The target is an HTH merR-type domain-containing protein from Pseudomonadota.

Target sequence: MSQAISMSEACRRTGISSYTLRYYESVGLMKRVGRSEAGRRIYREQDLQWLEMLKVLRGTGMSIRRIRQLAAMVEQGDASLEARIAFFGDWQAELTRQIEVRQQALATIGKKIVRHAAMLADFKDRKKRELPCITRP

Starting minibinder sequence: SNINLQALSLEELEALVIALYQRAMEEGDAEAYEQAANATGEIFDRINDEGVDYEMSPELQEVIERIIEQS

This is the structural model for those sequences.
């Protein structure tokens, strides 16, 4: 049997708050979280591995409902491998779209920076012509 | 506040969370923010520990997601 991991240890190792761990459990993203005889949560190493995957999926904005679909597939073991490949393929395509959107936004902002720099240079040139060579302090 | 969270129904807890979070954001009230997070923790605990089948409103879910993002 793997080492029992406390909630505080799980938080420290994953960087996920106890608030978020309890939320994930309440919405069905953390299945089979054990309890000690005193009622404290017990995590396994595979739970922490799953939490690392949740951090990735949630960080890209994936819905809780969609992640629950993945969790159900994982519980089926090898029988779900083809379905999981398709799931990750769809996720990869979604990440590609997110990257493209952000790259386009970055390009737009870059053009704004170049345009504003040109406007500033013109402004400074006009200020120089409007302020004849007056003695500097 | 002095409110005993364990005495409130899930519906009352939800209403309290939404009200506390709104006050926290409108007034920059860090205590109200902490109280909102504590009240949502009570909701989680009832669902997780007691097996209560409770549908959180979209408003509550949005508050929770924002607390997660800010933590």
């Amino acid at each position: 049997m793997s080492q029992a991991i406390s909630m505080s240890e799980a938080c420290r190792r994953t960087g996920i708050s106890s608030y978020t761990l309890r939320y994930y459990e309440s919405v069905g993203l953390m299945k089979r979280v054990g309890r000690s005889e005193a009622g404290r949560r017990i995590y396994r190493e595979q739970d922490l591995q799953w939490l690392e995957m949740l951090k990735v999926l949630r960080g890209t904005g994936m819905s809780i409902r969609r992640i629950r679909q993945l969790a159900a597939m994982v519980e089926q073991g090898d029988a779900s491998l083809e379905a999981r490949i398709a799931f990750f393929g769809d996720w990869q395509a979604e990440l590609t779209r997110q990257i493209e959107v952000r790259q386009q936004a970055l390009a737009t902002i870059g053009k704004k920076i170049v345009r504003h720099a040109a406007m500033l240079a013109d402004f400074k040139d006009r200020k120089k012509r409007e302020l004849p060579c007056i003695t500097r302090p | 506040s002095n409110i005993n969270l364990q005495a409130l129904s899930l519906e009352e807890l939800e209403a309290l969370v939404i009200a506390l979070y709104q006050r926290a954001m409108e007034e920059g009230d860090a205590e109200a923010y902490e109280q909102a997070a504590n009240a949502t923790g009570e909701i989680f605990d009832r669902i997780n520990d007691e097996g209560v089948d409770y549908e959180m409103s979209p408003e509550l879910q949005e508050v929770i997601e924002r607390i997660i993002e800010q933590s």

All structures and outcomes here are computed predictions, and none has been checked by experiment.

## Step 1

Q: Binder Gly41 grazes target Arg22, binder Asp45 forms a salt bridge with it, and binder Ile64 and Ile67 rest on target Tyr19, the former also on Tyr23. What does Gly41→Ala/Asp45→Glu/Ile64→Leu/Ile67→Glu do?

A: It brings a large predicted loss, with no reliable binding pose. A charge at 67 may spoil hydrophobic packing, though no replacement is isolated. The starting design remains the parent, the best design so far, on which the next step builds.

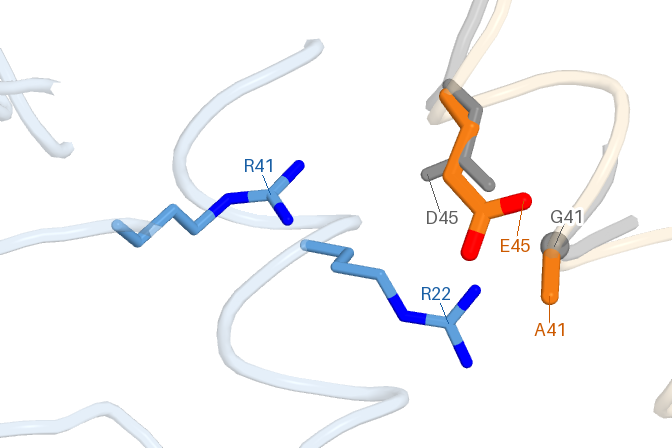
Asp45→Glu/Gly41→Ala near target Arg22 and Arg41, with old side chains gray, new ones orange and target residues blue. In every panel, a dashed line is a polar contact in that particular model; the text goes by what most predictions agree on, which may be fewer bonds.

## Step 2

Q: What follows from Phe44→Asp/Asp45→Trp/Asn48→Glu/Ser71→His? Binder Phe44 nestles among target Tyr19, Arg22, Tyr23 and Ser26. Binder Asp45 pairs with target Arg22, binder Asn48 hydrogen-bonds to the target backbone at Arg22 and Ser26, and binder Ser71 has no lasting contact.

A: The variant comes out far behind in the prediction and cannot be placed confidently. Losing the central aromatic ring and a salt bridge together is a plausible cause.

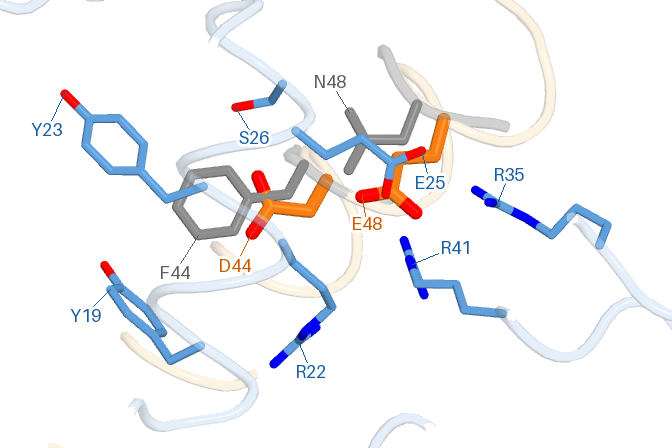
Asn48→Glu/Phe44→Asp beside target Tyr19, Arg22, Tyr23 and Ser26.

## Step 3

Q: Leu10, in the binder's first helix, makes no consistent contact with the target. How does Leu10→Ile fare?

A: It gives a predicted gain and becomes the parent. Ile10 has no steady contact either, but binder Met56 now meets target Val27, and binder Ile68 reaches target Thr20. The effect is presumably indirect, perhaps through helix packing.

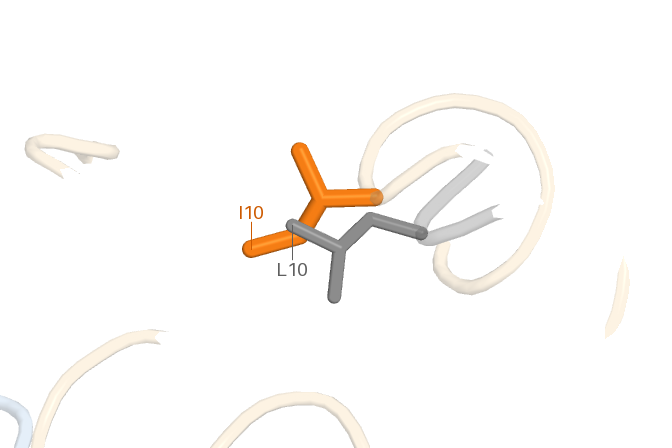
Leu10→Ile, with no target residue near enough to draw.

## Step 4

Q: Binder Ala37 brushes target Tyr19, while binder Ile64 lies against target Tyr19 and Tyr23. What happens with Ala37→Gly/Ile64→Met?

A: The calculation strongly disfavors the pair and finds no dependable pose. Glycine may loosen the second helix, and flexible methionine may fit the rings less snugly.

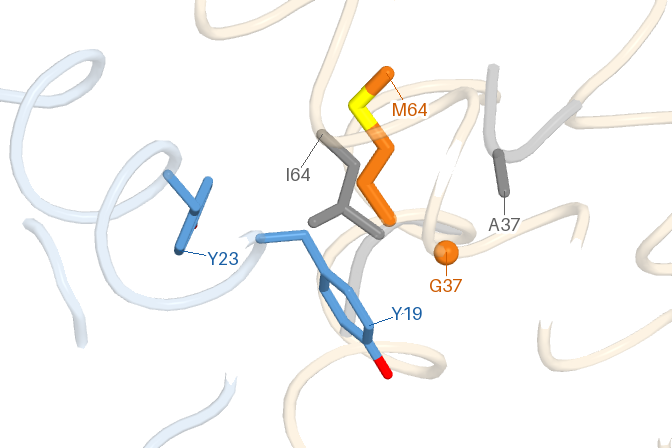
Ile64→Met/Ala37→Gly with target Tyr19 and Tyr23.

## Step 5

Q: Binder Phe44 touches target Tyr19, Arg22 and Tyr23. Binder Glu65 hydrogen-bonds to target Tyr23 and pairs with target Arg58. What about Phe44→Trp/Glu65→Lys?

A: The predicted loss is large, and the pose uncertain. Tryptophan may be too bulky, while lysine could repel target Arg58.

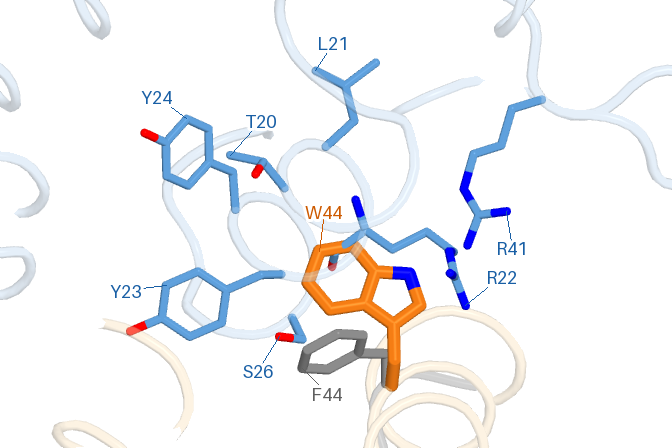
Phe44→Trp among target Arg22, Tyr23 and Ser26.

## Step 6

Q: What does Gly41→Ala/Met56→Ala/Gln61→Trp/Ile68→Val do? Binder Gly41 skims target Arg22, and the binder's loop residue Met56 covers target Val27. Binder Gln61 hydrogen-bonds to target Tyr23, and binder Ile68 contacts target Tyr19, Thr20 and Tyr23.

A: This design falls far behind in the prediction, without a convincing pose. Shortening two hydrophobic side chains probably removes packing, though the other replacements may contribute.

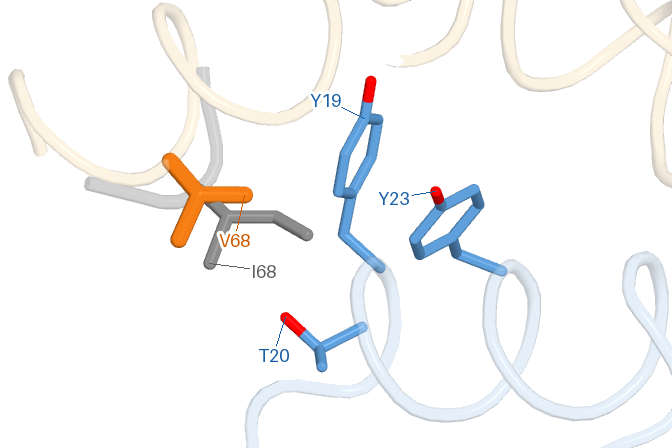
Ile68→Val beside target Tyr19, Thr20 and Tyr23.

## Step 7

Q: Binder Ile47 leans on target Ser26, and binder Ile68 on target Tyr19, Thr20 and Tyr23. How does Ile47→Tyr/Ile68→Val compare?

A: It is disfavored by the calculation. The binder sits differently, with its Tyr47 lacking a steady partner and its Val68 against target Glu25 and Ser26. The isoleucines may help hold the parent's orientation.

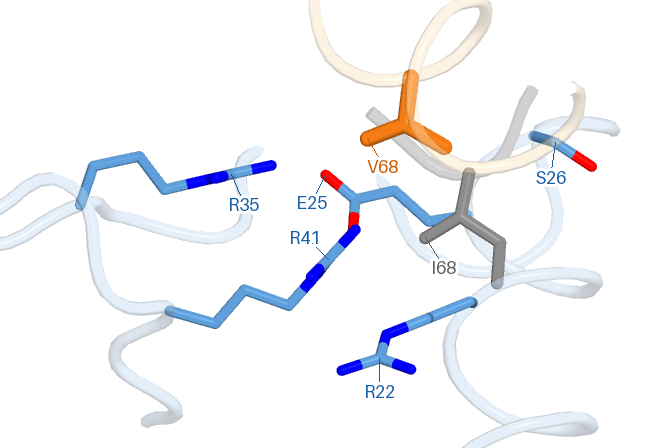
Ile68→Val with target Arg22, Glu25 and Ser26.

## Step 8

Q: Binder Gly41 hardly reaches target Arg22. Binder Asn48 bonds to the target backbone and touches target Glu25 and Ser26. What comes of Gly41→Glu/Asn48→Gln?

A: A large predicted loss follows, with no trustworthy placement. Glutamine's extra carbon may misalign the amide with the backbone, although the two effects cannot be separated.

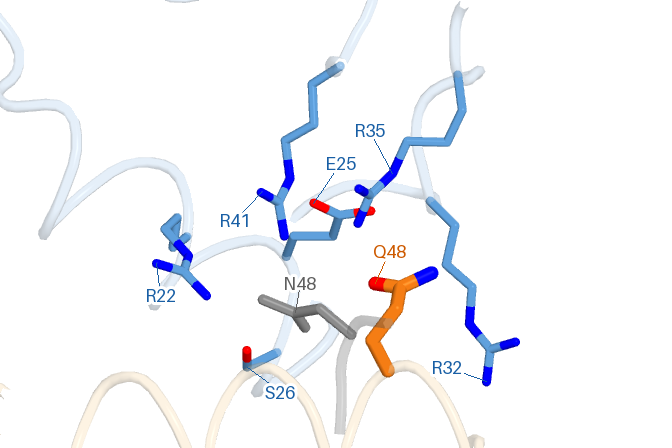
Asn48→Gln near target Arg22, Glu25 and Ser26.

## Step 9

Q: What is the effect of Ala37→Leu/Ile47→Thr/Gln61→Gly/Ile67→Val? Binder Ile67 and, faintly, Ala37 touch target Tyr19. Binder Ile47 meets target Ser26, and binder Gln61 bonds to target Tyr23.

A: The set is heavily disfavored by the calculation, and no clear pose emerges. Smaller side chains at 47 and 67 may thin the interface, while glycine could destabilize the third helix.

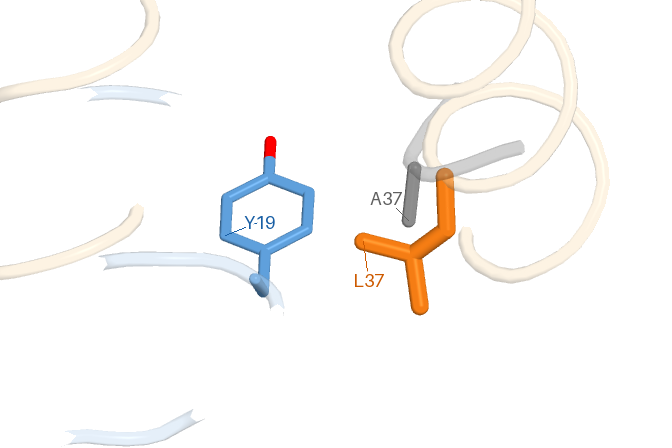
Ala37→Leu next to target Tyr19.

## Step 10

Q: Binder Phe44 and Ile64 both press against target Tyr19 and Tyr23. Binder Ala37 and Asp45 only graze target Tyr19 and Arg22, respectively. How does Ala37→Val/Phe44→Trp/Asp45→Trp/Ile64→Leu fare?

A: It comes out far behind in the prediction, its placement unresolved. Adjacent tryptophans may overcrowd the surface around target Arg22.

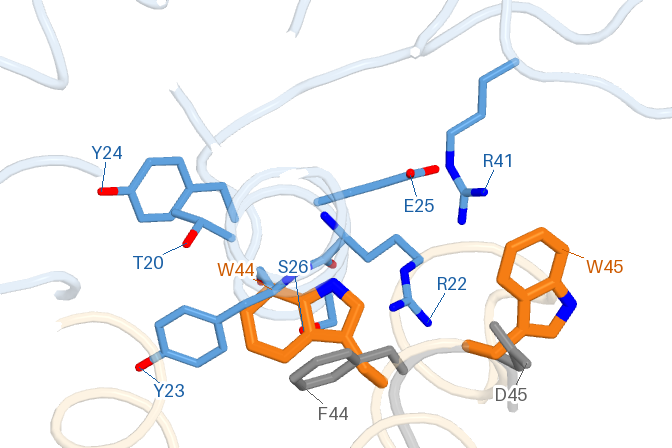
Phe44→Trp/Asp45→Trp by target Arg22, Tyr23 and Ser26.

## Step 11

Q: Binder Phe44 sits among target Tyr19, Arg22 and Tyr23, and binder Asp49 forms salt bridges with target Arg35 and Arg41. What does Phe44→Asp/Asp49→Gln bring?

A: The result is a large predicted loss with no settled pose. Aspartate probably cannot replace the ring's packing, and neutral glutamine cannot form salt bridges.

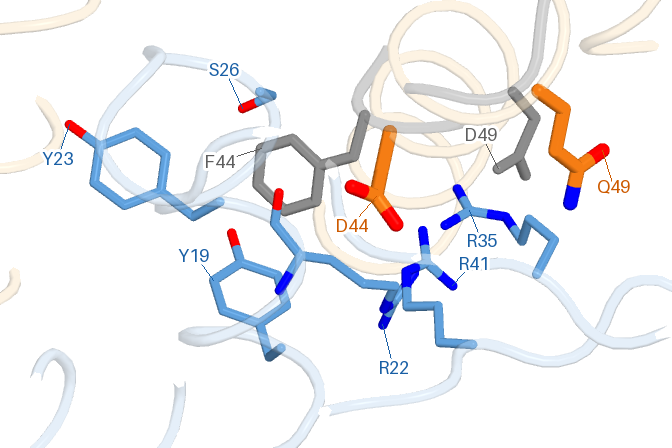
Phe44→Asp/Asp49→Gln with target Tyr19, Tyr23, Arg35 and Arg41.

## Step 12

Q: What happens with Gly41→Glu/Gln61→Glu/Glu65→Leu/Ser71→Gln? Binder Gly41 brushes target Arg22. Binder Gln61 and Glu65 hydrogen-bond to target Tyr23, the latter also pairing with target Arg58, and binder Ser71 has no regular partner.

A: The variant comes out ahead in the prediction and becomes the parent. Binder Glu41 lies against target Tyr19 and Arg22, forming a salt bridge with the arginine. Binder Glu61 keeps the hydrogen bond and pairs with target Arg68. Binder Leu65 trades polar contacts for packing against target Tyr23 and target Ile64. Binder Gln71 bonds to target Ser17 and touches Tyr19.

Acids facing arginines and leucine on a hydrophobic patch plausibly share the credit. Gly41→Glu also appears in step 8, so that loss likely reflects Asn48→Gln or the different context.

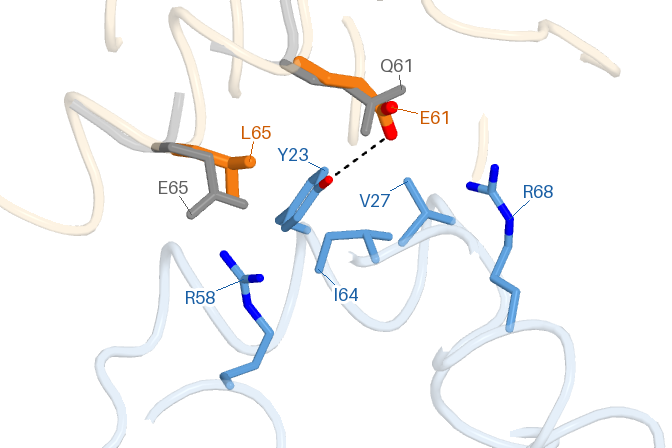
Glu65→Leu/Gln61→Glu near target Tyr23, Arg58, Ile64 and Arg68.

## Step 13

Q: Target Tyr19 is lightly touched by binder Ala37, while binder Thr40 packs against it and hydrogen-bonds to it. What about Ala37→Lys/Thr40→Ser?

A: The calculation favors this pair, which is carried forward. Ser40 keeps both interactions, Lys37 now rests on the same tyrosine, and binder Phe44 regains contact with target Ser26. Lysine's long carbon chain may cover ring surface that alanine cannot reach.

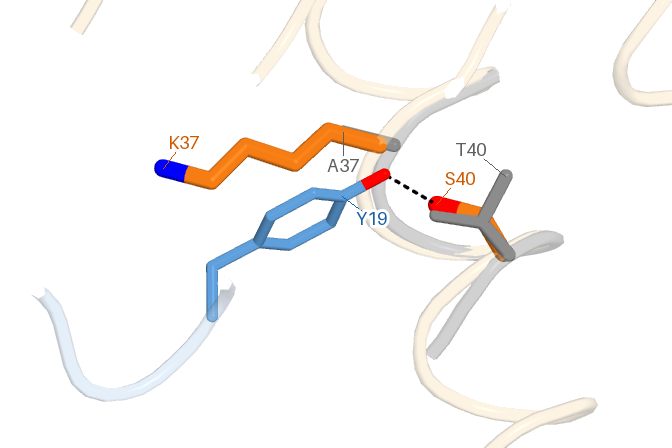
Thr40→Ser/Ala37→Lys around target Tyr19.

## Step 14

Q: Binder Leu65 contacts target Tyr23 and Ile64, and binder Gln71 engages target Ser17 and Tyr19. What follows from Leu65→Arg/Gln71→Ser?

A: There is a large predicted loss. Binder Arg65 finds no stable contact, and binder Ser71 scarcely reaches target Ser17. Target Arg22 also loses its packing with binder Glu41 and its salt bridge with binder Asp45. Arginine probably suits the hydrophobic patch poorly, and serine seems too short.

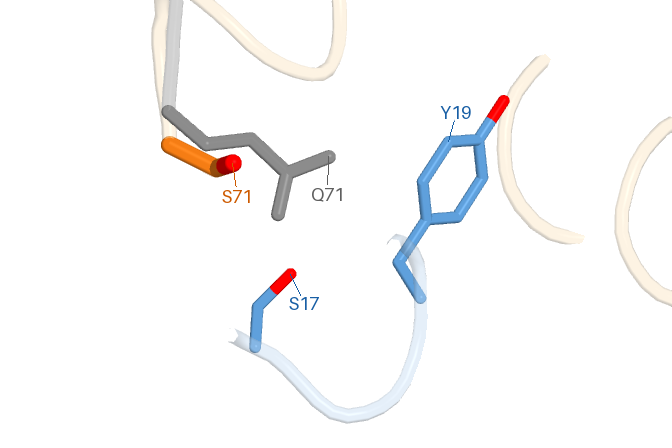
Gln71→Ser beside target Ser17 and Tyr19.

## Step 15

Q: Binder Ser40 touches target Tyr19 and hydrogen-bonds to it. What does Ser40→Gln do alone?

A: It lands far behind in the prediction, with no credible pose. Since serine and threonine both make the bond, this site appears to need a small hydroxyl side chain.

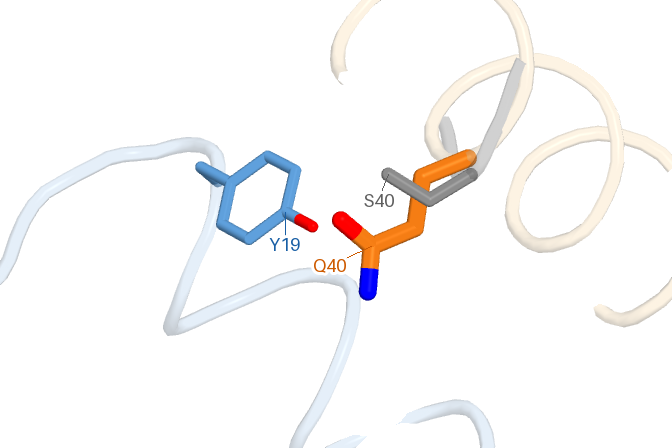
Ser40→Gln next to target Tyr19.

## Step 16

Q: Binder Lys37 and Gln71 touch target Tyr19, the latter also bonding to target Ser17. Binder Asp45 pairs with target Arg22, and binder Asn48 bonds to the target backbone. How does Lys37→Arg/Asp45→Asn/Asn48→Thr/Gln71→Met compare?

A: It finishes about level in the prediction, so the parent stays. Binder Arg37 and Met71 still cover target Tyr19. Binder Thr48 keeps contact with target Glu25 and Ser26 and hydrogen-bonds to target Arg41. That bond may partly offset the lost hydrogen bonds and reduced contact with target Arg22, but the contacts do not fully explain the tie.

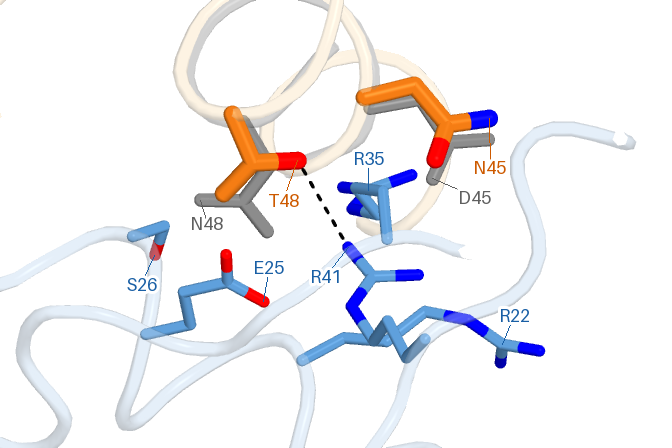
Asn48→Thr/Asp45→Asn with target Arg22, Glu25, Ser26 and Arg41.

## Step 17

Q: Binder Phe44 spans target Tyr19, Arg22, Tyr23 and Ser26. What is the effect of Phe44→Leu?

A: It causes a predicted loss. Leucine keeps the other partners but misses target Ser26. Binder Met56 leaves target Val27, although binder Glu61 gains packing against target Tyr23. The broader ring apparently fills this site better.

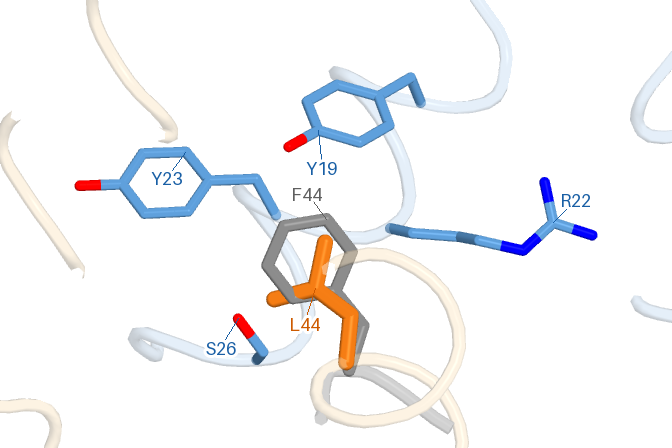
Phe44→Leu among target Tyr19, Arg22, Tyr23 and Ser26.

## Step 18

Q: What comes of Lys37→Glu/Glu41→Asp/Asp49→Ile/Glu61→Lys? Binder Lys37 rests on target Tyr19, and binder Glu61 bonds to target Tyr23. Binder Glu41 pairs with target Arg22, and binder Asp49 with target Arg35 and Arg41.

A: The calculation strongly disfavors the variant and leaves its pose in doubt. Shortening one acid and removing two others likely spoils the charge match with this arginine-rich surface.

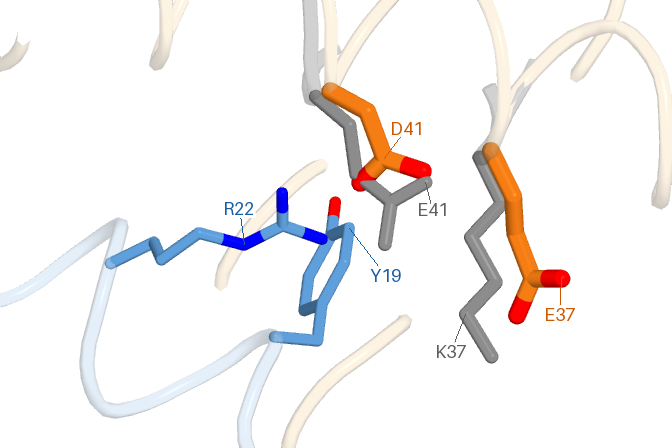
Glu41→Asp/Lys37→Glu near target Tyr19 and Arg22.

## Step 19

Q: Binder Asn48 bonds to the backbone of target Arg22 and Ser26, while binder Leu65 lies against target Tyr23 and Ile64. How does Asn48→Leu/Leu65→Phe fare?

A: It comes out far behind in the prediction. Phe65 keeps the same partners. Binder Leu48 touches target Glu25, Ser26 and Arg32, with a backbone hydrogen bond to the last, but asparagine's bonds are gone. Binder Gln71 also loses target Ser17 and Tyr19. The new packing seemingly cannot repay these losses.

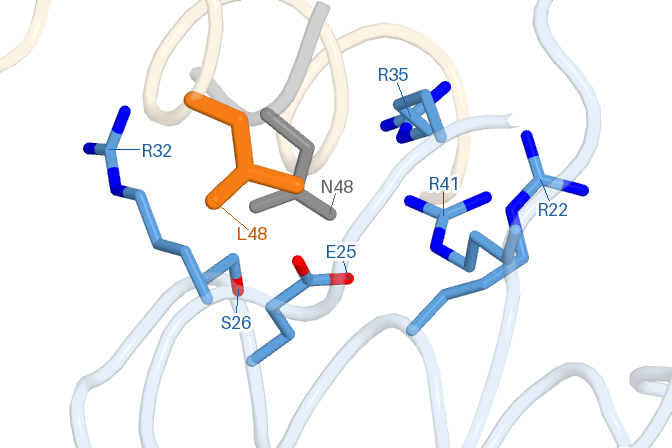
Asn48→Leu beside target Glu25, Ser26 and Arg32.

## What the target wants

The best design comes from step 13, carries Leu10→Ile/Ala37→Lys/Thr40→Ser/Gly41→Glu/Gln61→Glu/Glu65→Leu/Ser71→Gln, and is far ahead of the start in the prediction, with a confidently modelled interface.

Final sequence: SNINLQALSIEELEALVIALYQRAMEEGDAEAYEQAKNASEEIFDRINDEGVDYEMSPELEEVILRIIEQQ

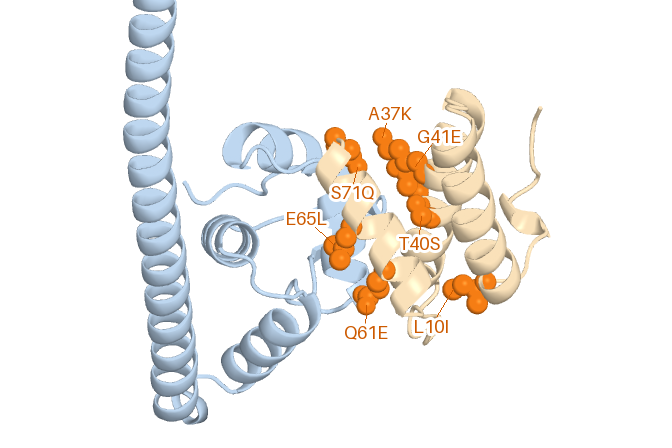
The whole final complex, with the target pale blue, the binder pale orange and side chains that differ from the start as orange spheres.

The predictions favor hydrophobic cover for target Tyr19 and Tyr23, supplied by binder Phe44, Ile64, Leu65, Ile67 and Ile68, with binder Ile47 and Met56 extending it to target Ser26 and Val27. Around target Tyr19, they favor a small hydroxyl side chain at binder position 40 and long side chains at 37 and 71.

Acids at binder positions 41, 45 and 49 complement target Arg22, Arg35 and Arg41, while binder Glu61 hydrogen-bonds to target Tyr23. Binder position 48 appears to suit a short polar residue. Threonine there and asparagine at 45 are tolerated in one combination.

The calculations argue most directly against leucine at binder position 44 and glutamine at 40, each tested alone. Combined replacements also suggest avoiding aspartate or tryptophan at 44, positive charge at 61 or 65, and shortening the interface isoleucines.